Nanobody design against a Saccharomonospora ATPase-like domain

The target is a histidine kinase/HSP90-like ATPase domain-containing protein from Saccharomonospora, and the sequence used may represent a single domain of it. The site is a mostly helical surface where hydrophobic side chains lie beside acidic ones. All structures and effects on binding described here came from prediction, and none was measured in a laboratory.

Target sequence: MSNRTVEVTVEADPLLVPVVRNVAADLAIRLDLQLDTIADLRLAVDETCGLLLARAATPTTLRTRFTLGDGTITARTELCCREGTALPDNGLGWHMLTALVRSVRCYHTCGAGGEKLAVIEFTTGDL

Starting nanobody, 116 residues: QVQLVESGGGLVRTGGSLRLSCAASGSSLSTYLVKWYRQAPGLQREWIATITPSGKANYASSVEGRFTGSRENEETVYLYLNNLEPEDTAVYYCEVRGGFFAPSYWGQGTQVTVSS

The predicted pose of the binder on its target:
Amino acid sequence: MSNRTVEVTVEADPLLVPVVRNVAADLAIRLDLQLDTIADLRLAVDETCGLLLARAATPTTLRTRFTLGDGTITARTELCCREGTALPDNGLGWHMLTALVRSVRCYHTCGAGGEKLAVIEFTTGDL
Amino acid sequence: QVQLVESGGGLVRTGGSLRLSCAASGSSLSTYLVKWYRQAPGLQREWIATITPSGKANYASSVEGRFTGSRENEETVYLYLNNLEPEDTAVYYCEVRGGFFAPSYWGQGTQVTVSS
């Protein structure tokens, strides 16, 4: 039972978020997820990218790794964030994201070059 | 271009119930995230509920357990207000948005008044 992954990297630019969203929707269709779940997923990707882009250290890239499970999609999105920026773990945007998906978390981590990354990871699917 | 109308407000006694509606004229809300807010006189607008395309909902702690959002058709989202208290007196608004980077649309509001 091996999971398949797809990774999308774009410049951290609001105009490129639809590329990430469209990959997510395509993967959800391939898993035969319900149309309502796909609508939630599209909104969750938008919200995730929006929360991260508000904190981006420009220039940077936005990278999403999608992991396909048994009827689930896990999306891990990361970018290099500005120093002193708090995690987006509260507020209206975060509350909306928690409603859209089955589970979600955020954290900071260290990139290969020592840069500070902000990460949002969510899992969703039918039911 | 989405035109929204909130309805269902009115005067009720403490402990009463109301059903608010957020309806789109000639448009589907099926892919929109729908949020409910309220604004009491002299206070800032307060977020109270979010209802997703799939019908999942989150609530502000001030209303959780008493208010329930639901989707019953493609053009209307409802907010059921139960166990109302005088502190729930406010104008209630819905906002819809098709995505983080998309424009949002608001209704004109519906008045809810809860008497002692």

Numbering is sequential along each chain and follows no antibody scheme. At the start, the nanobody's CDR2 loop lay over target D36, A39, D40 and L43 and reached H95, T98, A99 and L100. Its CDR3 met target P14, V17, D46 and G50, while CDR1 and the framework covered the area around target L92 and M96. Every mutation was made in the nanobody and compared with the current lead, initially the starting design.

1. The first design carried F100M in CDR3. The phenylalanine had packed against target D46 and G50, with its backbone hydrogen-bonded to D46. Predicted binding was weaker, and the mutation was dropped. Methionine kept all of these contacts, so they do not explain the loss. Glycine leaves a flat patch on a helix, which a rigid ring may cover better than a flexible chain.

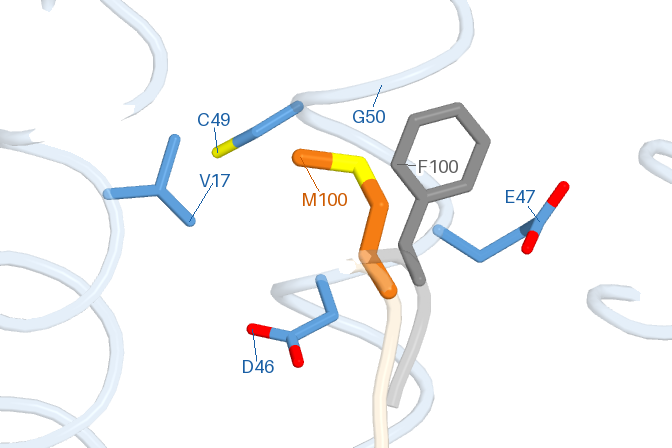
F100M near target D46, E47 and G50, with the old side chain gray, the new one orange and target residues blue. These views use one predicted model apiece and draw its polar contacts as dashes; the description keeps to bonds found in a majority of the models.

2. F101W enlarged the neighboring CDR3 ring, which had rested on target P14 and V17. Computed binding went down, so phenylalanine stayed. Tryptophan retained both partners and also reached target G50 and L53. The larger ring may have fitted less comfortably, though the contacts do not show why. Touching more of the target did not by itself make a better design.

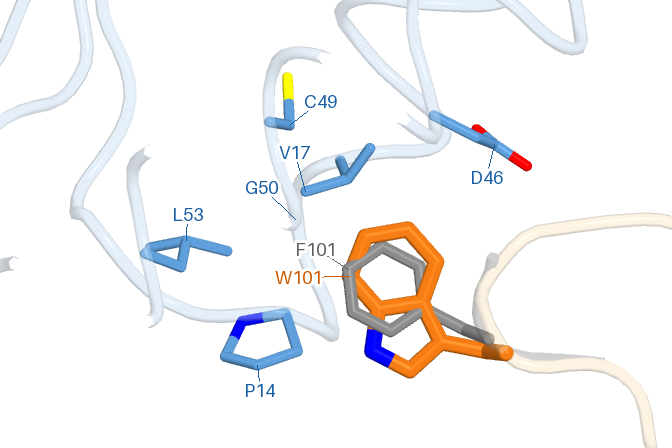
F101W among target P14, V17, G50 and L53.

3. K56R exchanged one positive side chain for another in CDR2, where lysine had formed a salt bridge with target D40. The change was expected to enhance affinity, and this design became the current lead. Arginine gave up the salt bridge in this model, but packed on target A99, L100 and L127 and hydrogen-bonded to the backbone of target V101. Its length and broad guanidinium group probably let it combine packing with polar bonding. The gain came even though binder L33 lost contact with target L43, and binder Y37 with target L92.

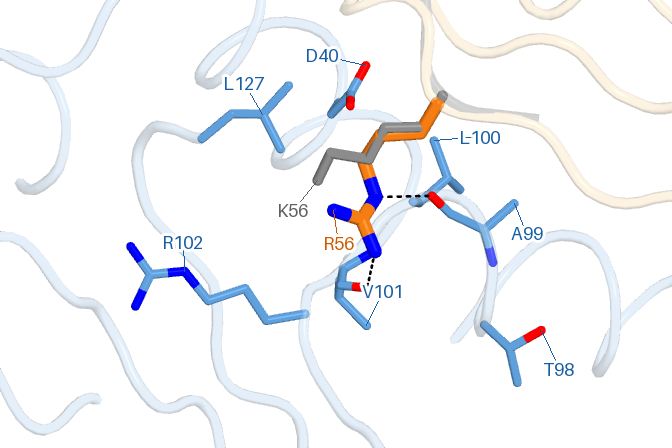
K56R with target D40, A99, L100, V101 and L127.

4. P53Y replaced the CDR2 proline that sat against target A39, D40 and L43. Predicted binding was far weaker, and proline was retained. The complex could not be modelled with confidence, leaving no new contacts to interpret. Proline is compact and restricts the backbone, so replacing it may have disturbed both the loop's shape and its close fit to the helix.

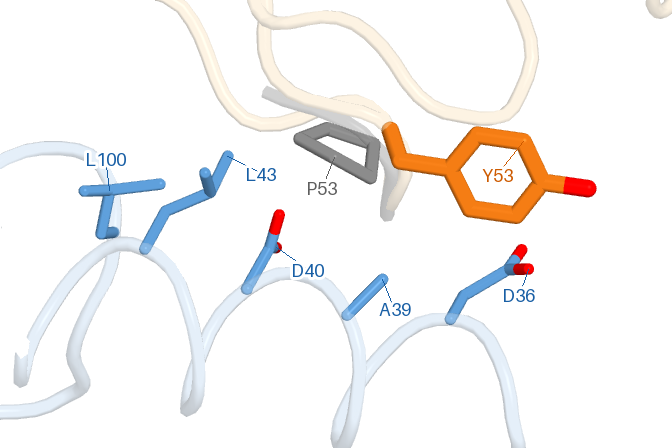
P53Y near target A39, D40 and L43.

5. R56H was tried next, at the arginine that lay on target A99, L100 and L127 and bonded to the target's V101 backbone. This mutation was expected to hurt binding and was not kept. Histidine made only a hydrogen bond to the backbone of target A99, although binder L33 regained its contact with target L43. Shorter and mostly uncharged, histidine apparently could not replace the arginine's extended packing.

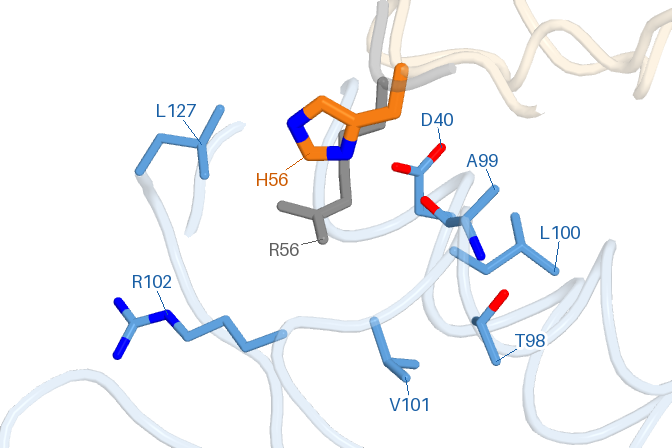
R56H beside target A99, L100, V101 and L127.

6. R56Y put a larger aromatic ring in place of the same arginine, with its contacts from target A99 to V101 and at L127. Computed binding went down sharply, leaving the current lead unchanged. No reliable binding arrangement emerged. Tyrosine offers packing surface and a hydroxyl, but it lacks the flexibility and positive charge that may have suited this spot.

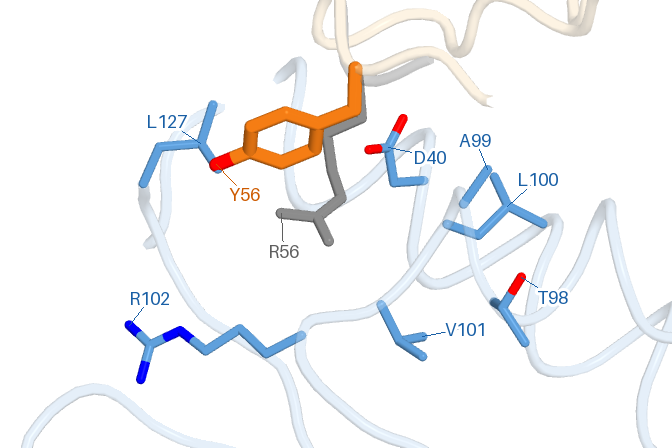
R56Y laid onto the earlier design's pose, near target A99, L100, V101 and L127.

7. R56D reversed the charge of the residue touching target A99, L100, V101 and L127. It was expected to reduce affinity greatly, and arginine stayed. The prediction gave no trustworthy placement of the nanobody. Aspartate is probably too short to reach the arginine's partners, and it could also be repelled by nearby target D40.

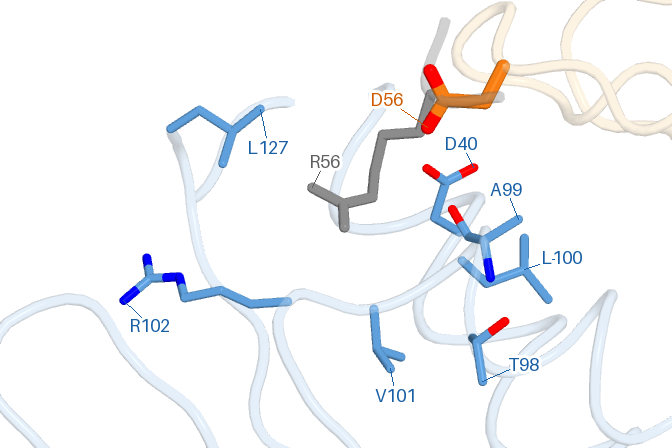
R56D with target D40, A99, L100 and L127.

8. L33A trimmed a CDR1 leucine that, in the current lead, packed on target M96 and L100. Predicted binding was stronger, and the alanine was carried forward along with R56. The small side chain only grazed target L43 and M96, so added contact at this position cannot account for the gain. Removing bulk may have let the surrounding loops settle more comfortably on the target.

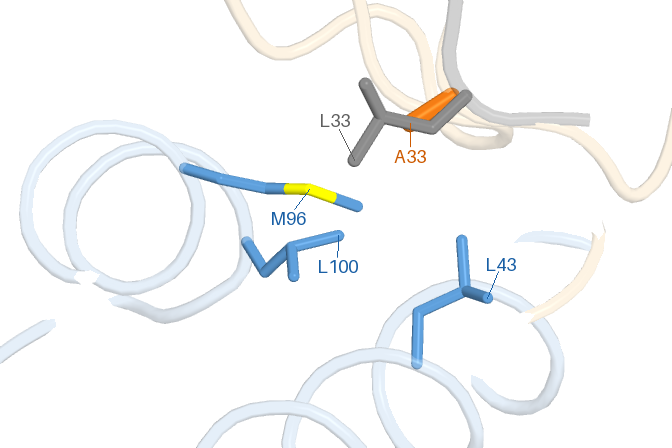
L33A facing target L43, M96 and L100.

9. F100I returned to the CDR3 ring, which now lay on target D46, E47 and G50 and still made its backbone bond to D46. Computed binding went down, and the mutation was discarded. Isoleucine kept that bond and packed on target V17 and D46, but no longer on E47 or G50. Binder R56 also lost a hydrogen bond that it had by then formed to the backbone of target G125. As with methionine, hydrophobic character seemed insufficient without the flat ring.

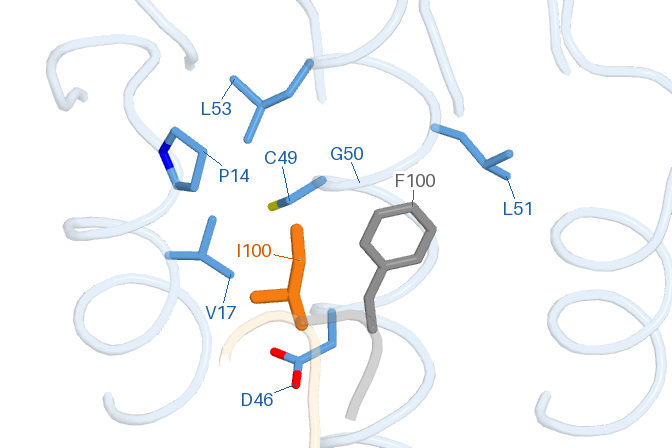
F100I near target V17, D46 and G50.

10. F100T placed a small polar residue where phenylalanine covered target D46, E47 and G50. The predicted result was much weaker binding, so the current lead stood. The nanobody's position was too uncertain for contacts to be assigned. Threonine branches like isoleucine but has less nonpolar surface, and it plausibly replaced even less of the ring's packing.

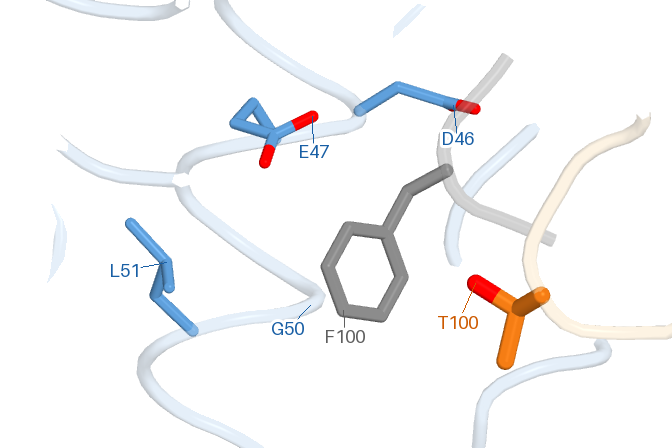
F100T laid onto the earlier design's pose, beside target D46, E47 and G50.

11. T52I/F100Q altered two loops. In CDR2, threonine had hydrogen-bonded to target D40 and packed on target A99 and L100, while the CDR3 phenylalanine had covered target D46, E47 and G50. The pair was expected to hurt binding severely, and neither mutation was kept. No dependable complex was obtained. Isoleucine has no hydroxyl to offer D40 and glutamine has no ring, but their separate effects could not be distinguished.

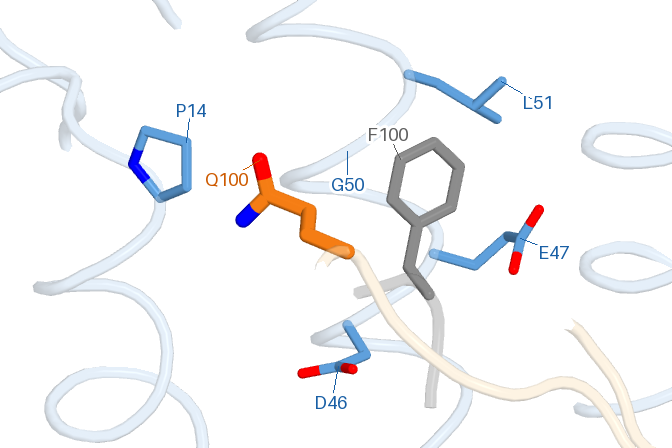
F100Q laid onto the earlier design's pose, with target D46, E47 and G50.

12. P53T substituted a side chain of similar size for the proline resting on target A39, D40 and L43. Computed binding fell steeply, and proline again remained. The binding geometry was left unresolved. Since both a small and a large replacement fared this way, the likelier explanation is proline's particular shape and its restraint of the backbone, more than size alone.

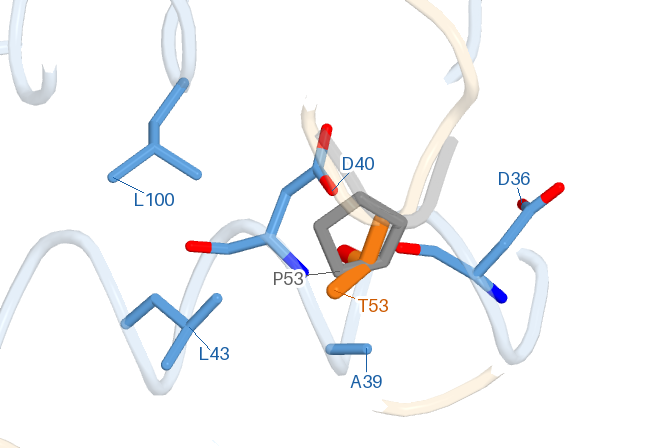
P53T laid onto the earlier design's pose, near target A39, D40 and L43.

13. N58R/R97Y combined changes in CDR2 and CDR3. The asparagine had hydrogen-bonded to target T98 and the backbone of H95 and packed on A99, whereas binder R97 had no consistent partner on the target. Together the mutations were expected to enhance affinity, and both entered the current lead. Binder R58 bonded to the backbone of target T98 and still packed on A99. Binder Y97 hydrogen-bonded to target E47 and packed on M96, a pairing that suits a nonpolar ring tipped with a hydroxyl. Elsewhere, binder T50 gained contact with target M96 and binder F101 with target D46 and C49, while binder F100 lost its backbone bond to D46. The new tyrosine contacts offer a plausible explanation, but neither mutation was tested alone.

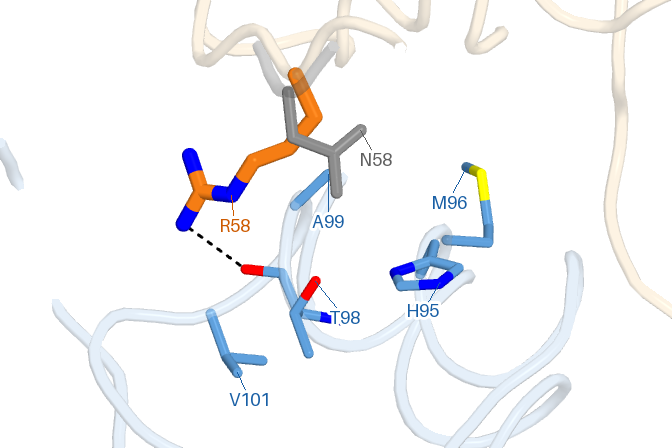
N58R beside target H95, T98 and A99.

14. R56Y was tested again in this new background. Here the arginine formed a salt bridge with target D40, packed on A99, L100 and L127, and bonded to the G125 backbone, although it lay close to the like charge of target R102. Predicted binding was weaker, so arginine was kept. Tyrosine touched only target A99, and binder T52 lost its hydrogen bond to target D40. The drop was milder than in design 6, perhaps because the intervening mutations helped hold the complex together. Arginine's interactions apparently outweighed any repulsion from R102.

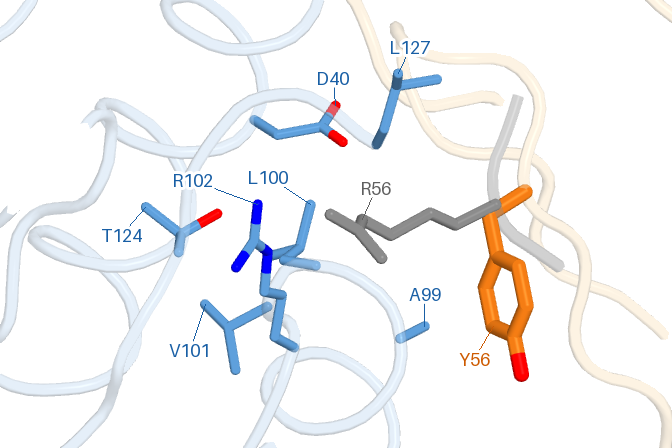
R56Y among target D40, A99, L100, R102 and L127.

15. T52H/S54L changed two hydroxyl-bearing residues in CDR2. The threonine had bonded to target D40 and packed on A99 and L100. The serine had packed on target D36 and bonded to D40 through both side chain and backbone. Computed binding went far down, and both mutations were dropped. There was no credible model of the complex to inspect. Larger side chains may have crowded D40 and broken its hydrogen bonds, though the loss cannot be assigned to either one.

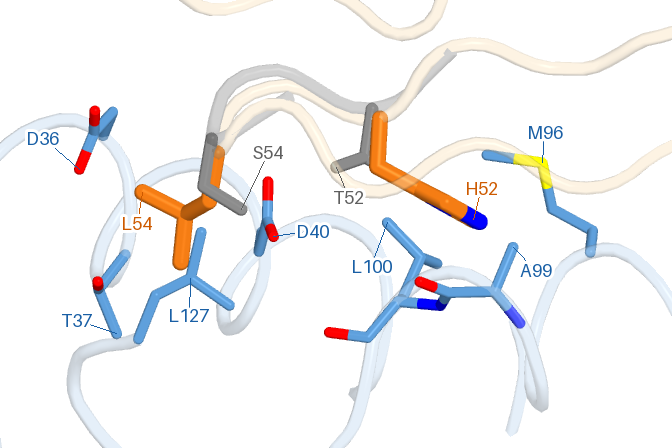
T52H/S54L laid onto the earlier design's pose, around target D36, D40, A99 and L100.

The best design overall was design 13, which differed from the start by L33A/K56R/N58R/R97Y. Its predicted binding was far stronger than that of the starting nanobody, and its interface was modelled with confidence.

Final nanobody: QVQLVESGGGLVRTGGSLRLSCAASGSSLSTYAVKWYRQAPGLQREWIATITPSGRARYASSVEGRFTGSRENEETVYLYLNNLEPEDTAVYYCEVYGGFFAPSYWGQGTQVTVSS

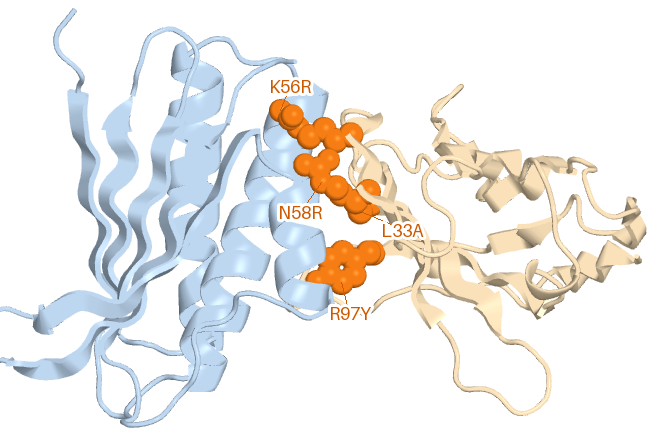
The final complex, with the target pale blue, the binder pale orange and side chains that differ from the start shown as orange spheres.

For this target, the predictions favored a CDR2 fitted closely around target D40, with small hydroxyl side chains at binder positions 52 and 54 and proline at 53. They favored arginine at binder position 56, long enough to pack on target A99, L100 and L127 while making polar contacts. In CDR3 they preferred phenylalanine at both 100 and 101, covering the target surface around D46 and G50 and extending to P14 and V17. Alanine was preferred to leucine at binder position 33. Binder R58 and Y97 were favored as a pair, the first reaching target T98 and the second linking target E47 and M96.

The predictions argued against replacing binder P53, putting an acidic or aromatic residue at 56, removing the ring at 100 or enlarging it at 101. They also disfavored bulkier replacements for the hydroxyl residues beside target D40, although these were tried only in double mutants.